Side-chain swaps in a minibinder against a PTS sugar transporter subunit

The target was PTS sugar transporter subunit IIA from Bacillaceae.

Target sequence: MMKRKKAQVCIHSPISGEIIPLDSVPDPVFSRKVFGEGLAIIPVNGDIYAPITGTVLQISEAKHSIAIMTEEGLEVLLQLGLETEELNGEGFHILVKPGEKIHARDHIGIFNLSILEERGKEIISVLVFPNLEDKDGEIMVKGFGEVRAGLEIASINYDNK

Starting binder sequence: MKAIKAVRKFYWEAFLSGDLRRSKGEQTGEEEDDVIIVIIDYKKDGELYRAILELDLENDTLEIEVKKIDDDDED

Modelled complex:
């Protein structure tokens, strides 16, 4: 009798704020899940924490997005605000570097919500998992609404292949 | 759906190059049969490129046009 293990991982809110469904994000690449399944956060402050244990693969040039990969190969993308690359890094202070291993709930950066709002940018931030469908995975959101960063907000079950 | 997965792979690979500048979607219609235009700006060999990905969710097709852009030509 052969037993195939499914992987399960807990997702912690990277930002304090309101957890909302992706379909409420005013950008169809997220609301139509073009970049993958996930959830969104309306932040109340700009402290950013690691949503999951993994390795930082890349940080965008404008410091507005962070790509993480778990040891099991789950792709994780955190995008801070919408169209925020136009700020050219202004207001973003990322505390981690490509290649660095991070653990869930580590403090990994800060972004300045007042600067985003002053520059007319949407502060809604998104957490997506581009290869979840390839892993036959599902995200189980524990609830929508207000949370502090670091709270477990979802779990992901997927085939670890 | 093949087309959407190809967009996800293109986006992820552009990001991992370390030079992702912009990602944005636009709908060309009002309902789920819409075509979504995905715009991805990235650098390659010191040059800035804009990939315009036309994703047709109804027909499961993807068309990609890549053009070189200039920093002075941004918006």

Nothing was measured experimentally; all structures and outcomes here came from a structure prediction model.

The first mutant, E26M, scored above the starting design. On the binder's first strand, both glutamate and methionine only grazed target P28, so direct contacts did not explain the gain. Among shifts elsewhere, binder S23 gained a backbone hydrogen bond to target E85, and binder I36 met target P28. E26M was carried forward in the running best.

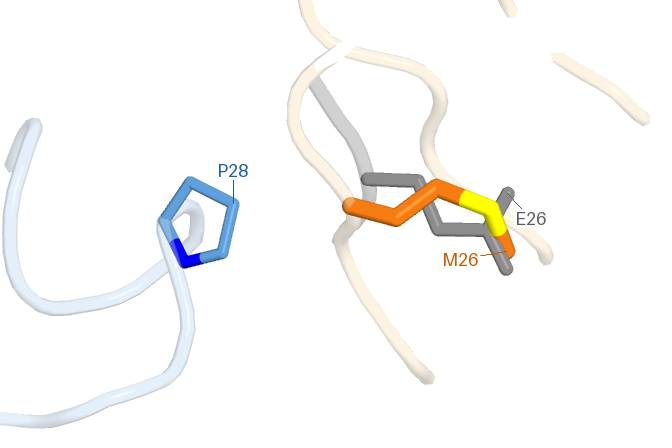
E26M near target P28, with the old side chain gray, the new one orange and the target residue blue. Here and below, any dashes link polar atoms that lie close in one sampled model; the text goes by what most predictions agree on, which may be fewer bonds.

K9D scored level with the running best and was not kept. Neither side chain at this position on the binder's helix made lasting contact with the target, which may be why reversing the charge mattered so little.

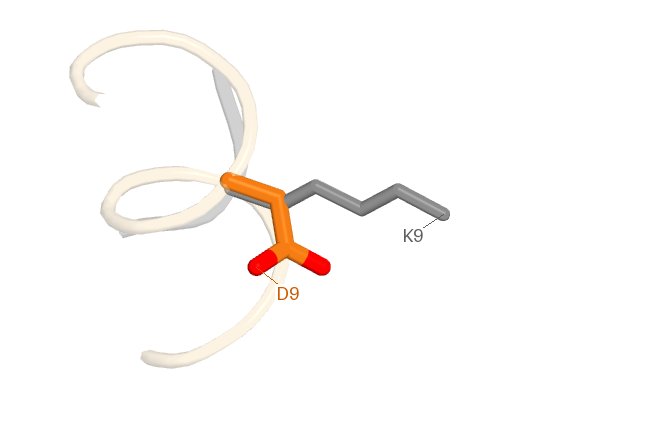
K9D, with no target residue close enough to be drawn.

W12V/L57D was predicted to be harmless, but was not adopted. On the helix, W12 had lain against target A67, E75, L77 and P130 and hydrogen-bonded to E75, whereas valine reached only P130. Binder loop position 57 lost its contact with target R32. New contacts, including a hydrogen bond from binder Q27 to that arginine, may have offset the losses.

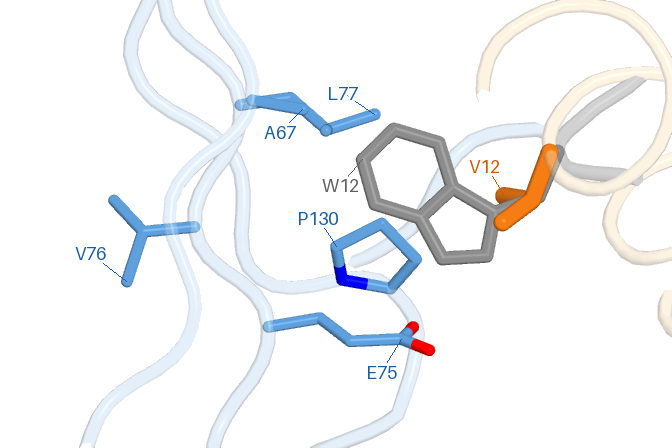
W12V with target A67, E75, V76, L77 and P130.

I4E/F15I scored far below the running best. Both swaps lay on the helix. I4 had rested on target V34, while glutamate brought a charge to that nonpolar spot and hardly engaged it. The F15 ring had spanned target Q58, S60, S65, A67 and L77, but isoleucine retained only L77. Either loss, or both, could have caused the drop.

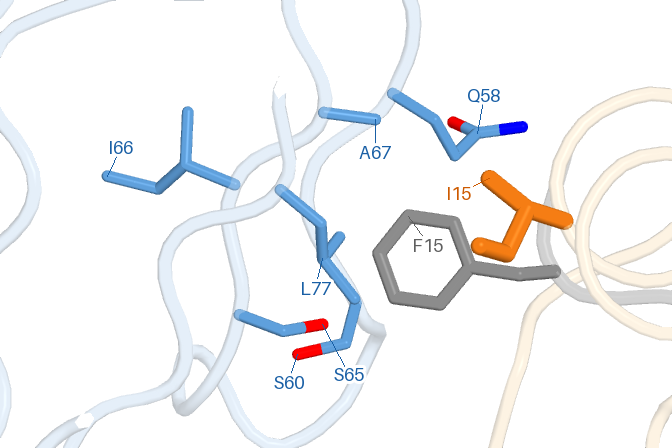
F15I with target Q58, S60, S65, I66, A67 and L77.

F15L alone gave a poorer predicted binder. Leucine held on to target S60 and A67 but gave up Q58, S65 and L77. Since leucine is also hydrophobic, the result suggested that this stretch of target sheet needed the reach and flat face of a ring.

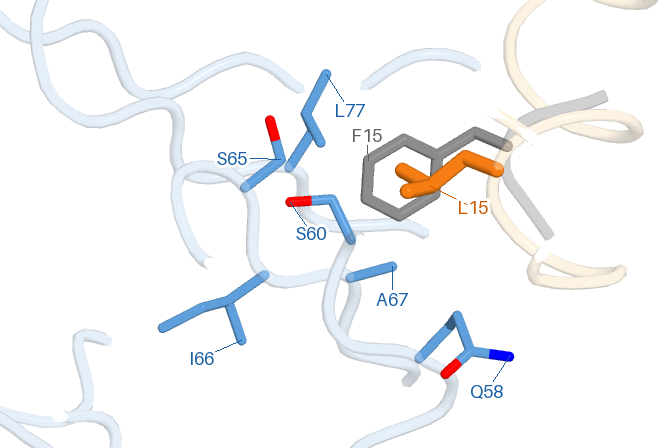
F15L with target Q58, S60, S65, I66, A67 and L77.

By the model, Y11G/Q27A was much less likely to bind. Helix residue Y11 had covered target F35 and L77, and glycine left only a trace of contact with F35. On the first strand, Q27 had merely brushed target P28 and R32, and alanine still brushed P28. The tyrosine was probably the costlier loss, especially as glycine also tends to destabilize helices, but the swaps were not tested separately.

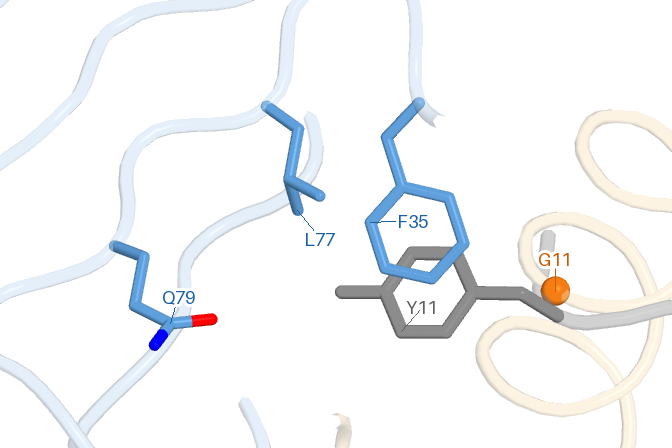
Y11G with target F35, L77 and Q79.

W12L/Q27Y scored about the same as the running best, which stayed in place. Leucine on the helix kept target P130 but lost A67, L77 and E75, hydrogen bond included. On the strand, tyrosine settled against target P28, which glutamine had only skimmed. A loss at one site may have cancelled a gain at the other.

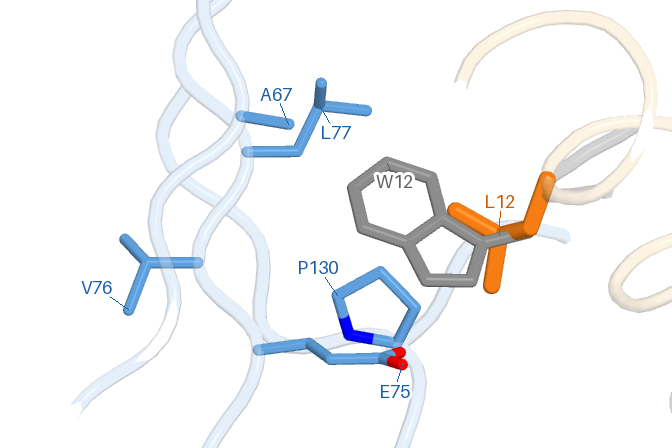
W12L with target A67, E75, V76, L77 and P130.

R8S/Q27R was predicted to be harmful. From the helix, R8 had hydrogen-bonded to the backbone of target K33 and V34, lain along F35, G36 and P130, and formed a salt bridge with E133. Serine was too short to do more than graze V34 and F35. The new binder R27 reached target P28 but put a positive charge near target R32, so either swap could have contributed.

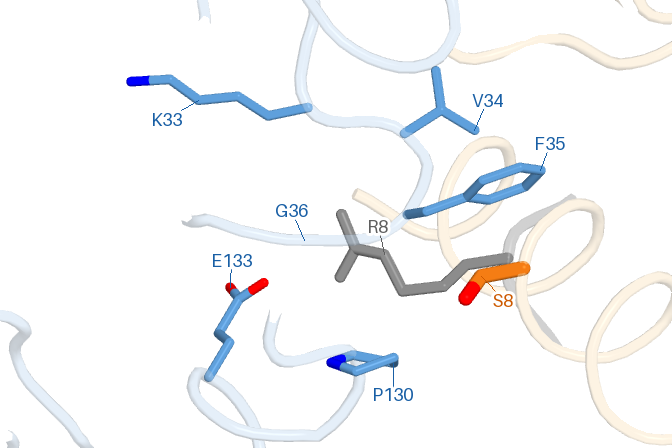
R8S with target K33, V34, F35, G36, P130 and E133.

R8M/K24L also scored below the running best. Methionine preserved contact with target F35 and P130 but could supply neither arginine's hydrogen bonds nor its salt bridge. On the first strand, leucine still touched target E83 but lost the salt bridge that K24 had made to it. Nonpolar bulk apparently could not replace the charged group at one or both sites.

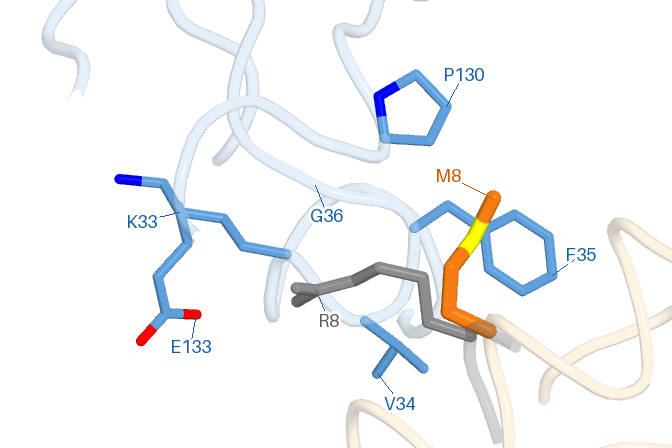
R8M with target K33, V34, F35, G36, P130 and E133.

On its own, W12L made a poorer predicted binder. Leucine again retained only target P130, giving up the broad contact of the indole ring and its hydrogen bond to target E75. Because W12L/Q27Y had held level, the comparison suggested that Q27Y had compensated for the smaller side chain.

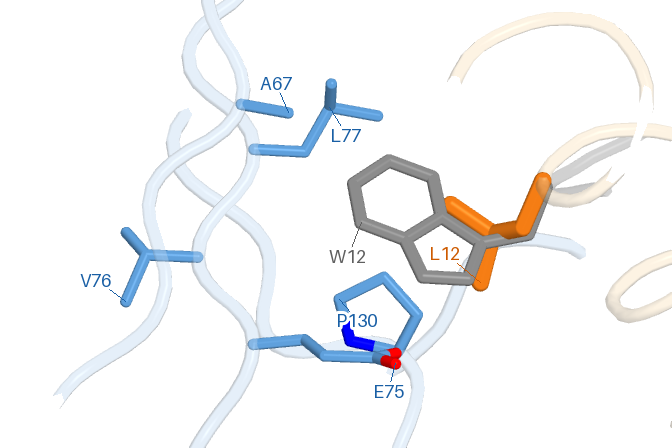
W12L beside target A67, E75, V76, L77 and P130.

Q27Y/L53H scored above the running best. Tyrosine again lay against target P28, and aromatic rings often pair well with proline. Binder V38 also regained contact with target F35. Position 53, on the binder's third strand, had no lasting target contact before or after. The W12L comparison pointed to tyrosine as the likelier cause, though a contribution from histidine was not excluded. Both swaps joined E26M in the running best.

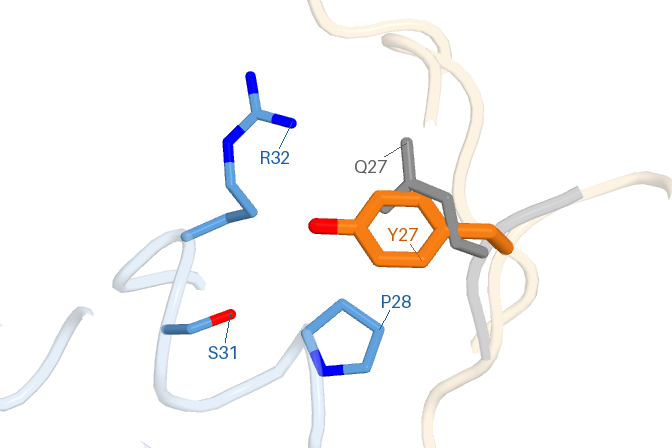
Q27Y with target P28, S31 and R32.

G25S/D71E left predicted binding about unchanged and was not retained. On the first strand, G25 had made a backbone hydrogen bond to target D27. Serine also bonded to D27, and it touched target V29 and bonded to its backbone. Losses elsewhere, including the contact of binder Y11 with target L77, may have balanced these gains. Binder loop position 71 stayed clear of the target.

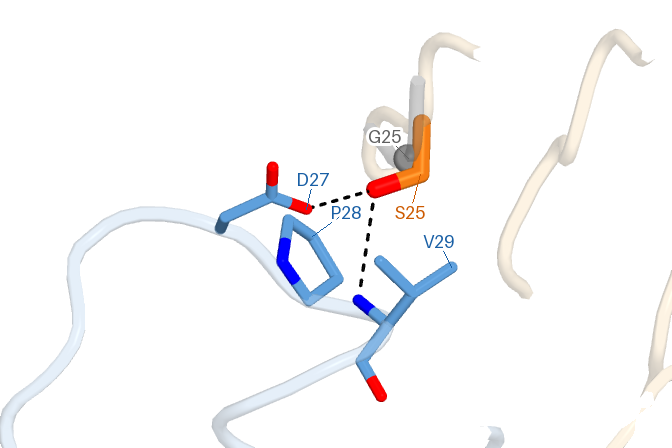
G25S with target D27, P28 and V29.

The model rated S17A/I36Y less likely to bind. Helix position 17 only grazed target Q58 in either form. On the second strand, tyrosine met target P28 and R32 just as isoleucine had, but binder V38, L55 and L57 lost their respective contacts with target F35, V34 and R32. The larger ring may have held these neighbors away, although its effect was not isolated.

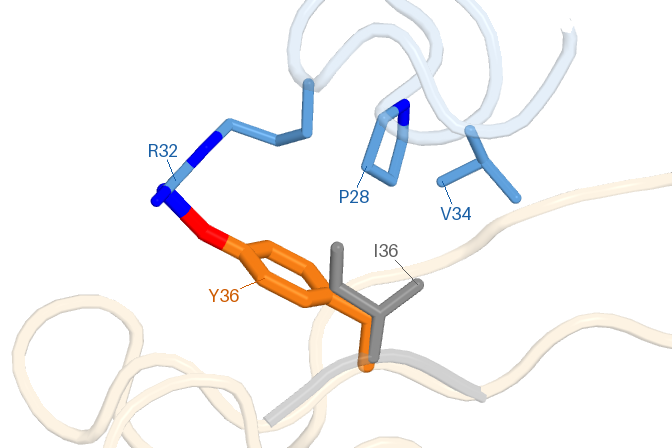
I36Y with target P28, R32 and V34.

D33K was predicted to be harmless, and the running best stood. This binder loop residue made a backbone hydrogen bond with target R32 before and after the swap, which probably explained its indifference to side-chain charge.

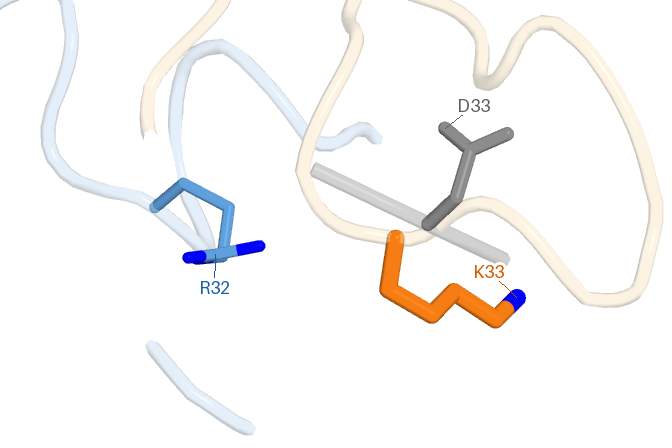
D33K with target R32.

S23R/Y27P scored below the running best. On the first strand, arginine kept serine's contact with target F35 and added a salt bridge to target D27, contacts with V29 and F30, and a backbone hydrogen bond to E85. Proline, however, nearly lost touch with target P28. The salt bridge from binder K24 to target E83 vanished, as did the backbone hydrogen bond from binder G25 to target D27. Losing the tyrosine, or disturbing the strand with either swap, may have outweighed the new contacts.

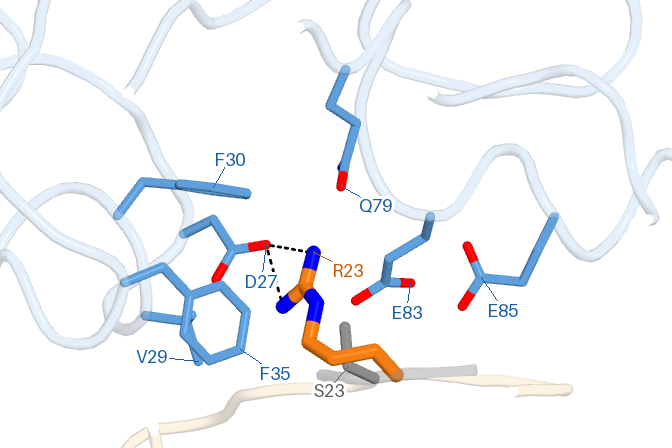
S23R with target D27, V29, F30, F35, Q79, E83 and E85.

T28S scored on a par with the running best and was not carried forward. It removed just a methyl group from a binder loop position that made no lasting target contact in either form.

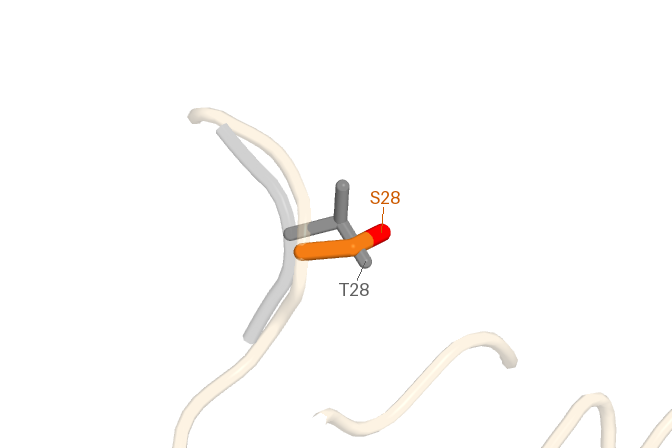
T28S, with no target residue near enough to be drawn.

The best design overall was E26M/Q27Y/L53H, which scored far above the start and had a confidently predicted interface.

Final binder sequence: MKAIKAVRKFYWEAFLSGDLRRSKGMYTGEEEDDVIIVIIDYKKDGELYRAIHELDLENDTLEIEVKKIDDDDED

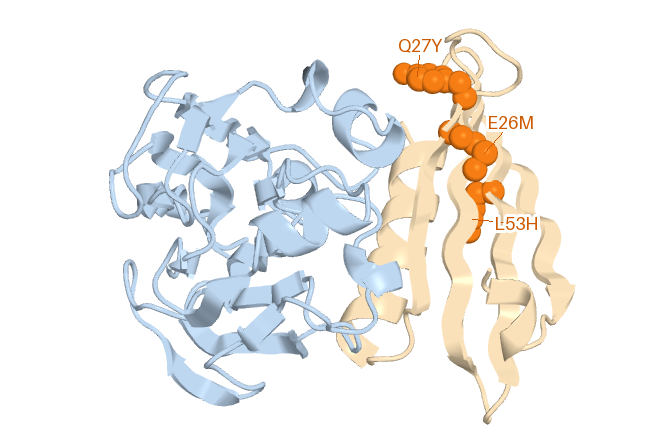
The final complex, with the target pale blue, the binder pale orange and the E26M, Q27Y and L53H side chains as orange spheres.

The predictions favored a binder helix that laid large rings across the target: Y11 on target F35 and L77, F15 on the patch around target S65 and A67, and W12 between target E75 and P130. Smaller side chains at these sites were best avoided, although the loss of W12 was tolerated alongside certain other swaps. On the same helix, the favored design kept nonpolar I4 against target V34, and R8 to engage both the target backbone and target E133. The evidence for binder positions 4, 8 and 11 came only from paired swaps.

Along the binder's first strand, the predictions favored methionine over glutamate at 26, tyrosine at 27 against target P28, and possibly lysine at 24 opposite target E83. They disfavored mutants carrying arginine or proline at binder position 27, arginine at 23, or a bulky tyrosine in place of I36, though each came with another swap. By the model, this target wanted broad aromatic cover of its nonpolar surface, with positive side chains placed near its glutamates.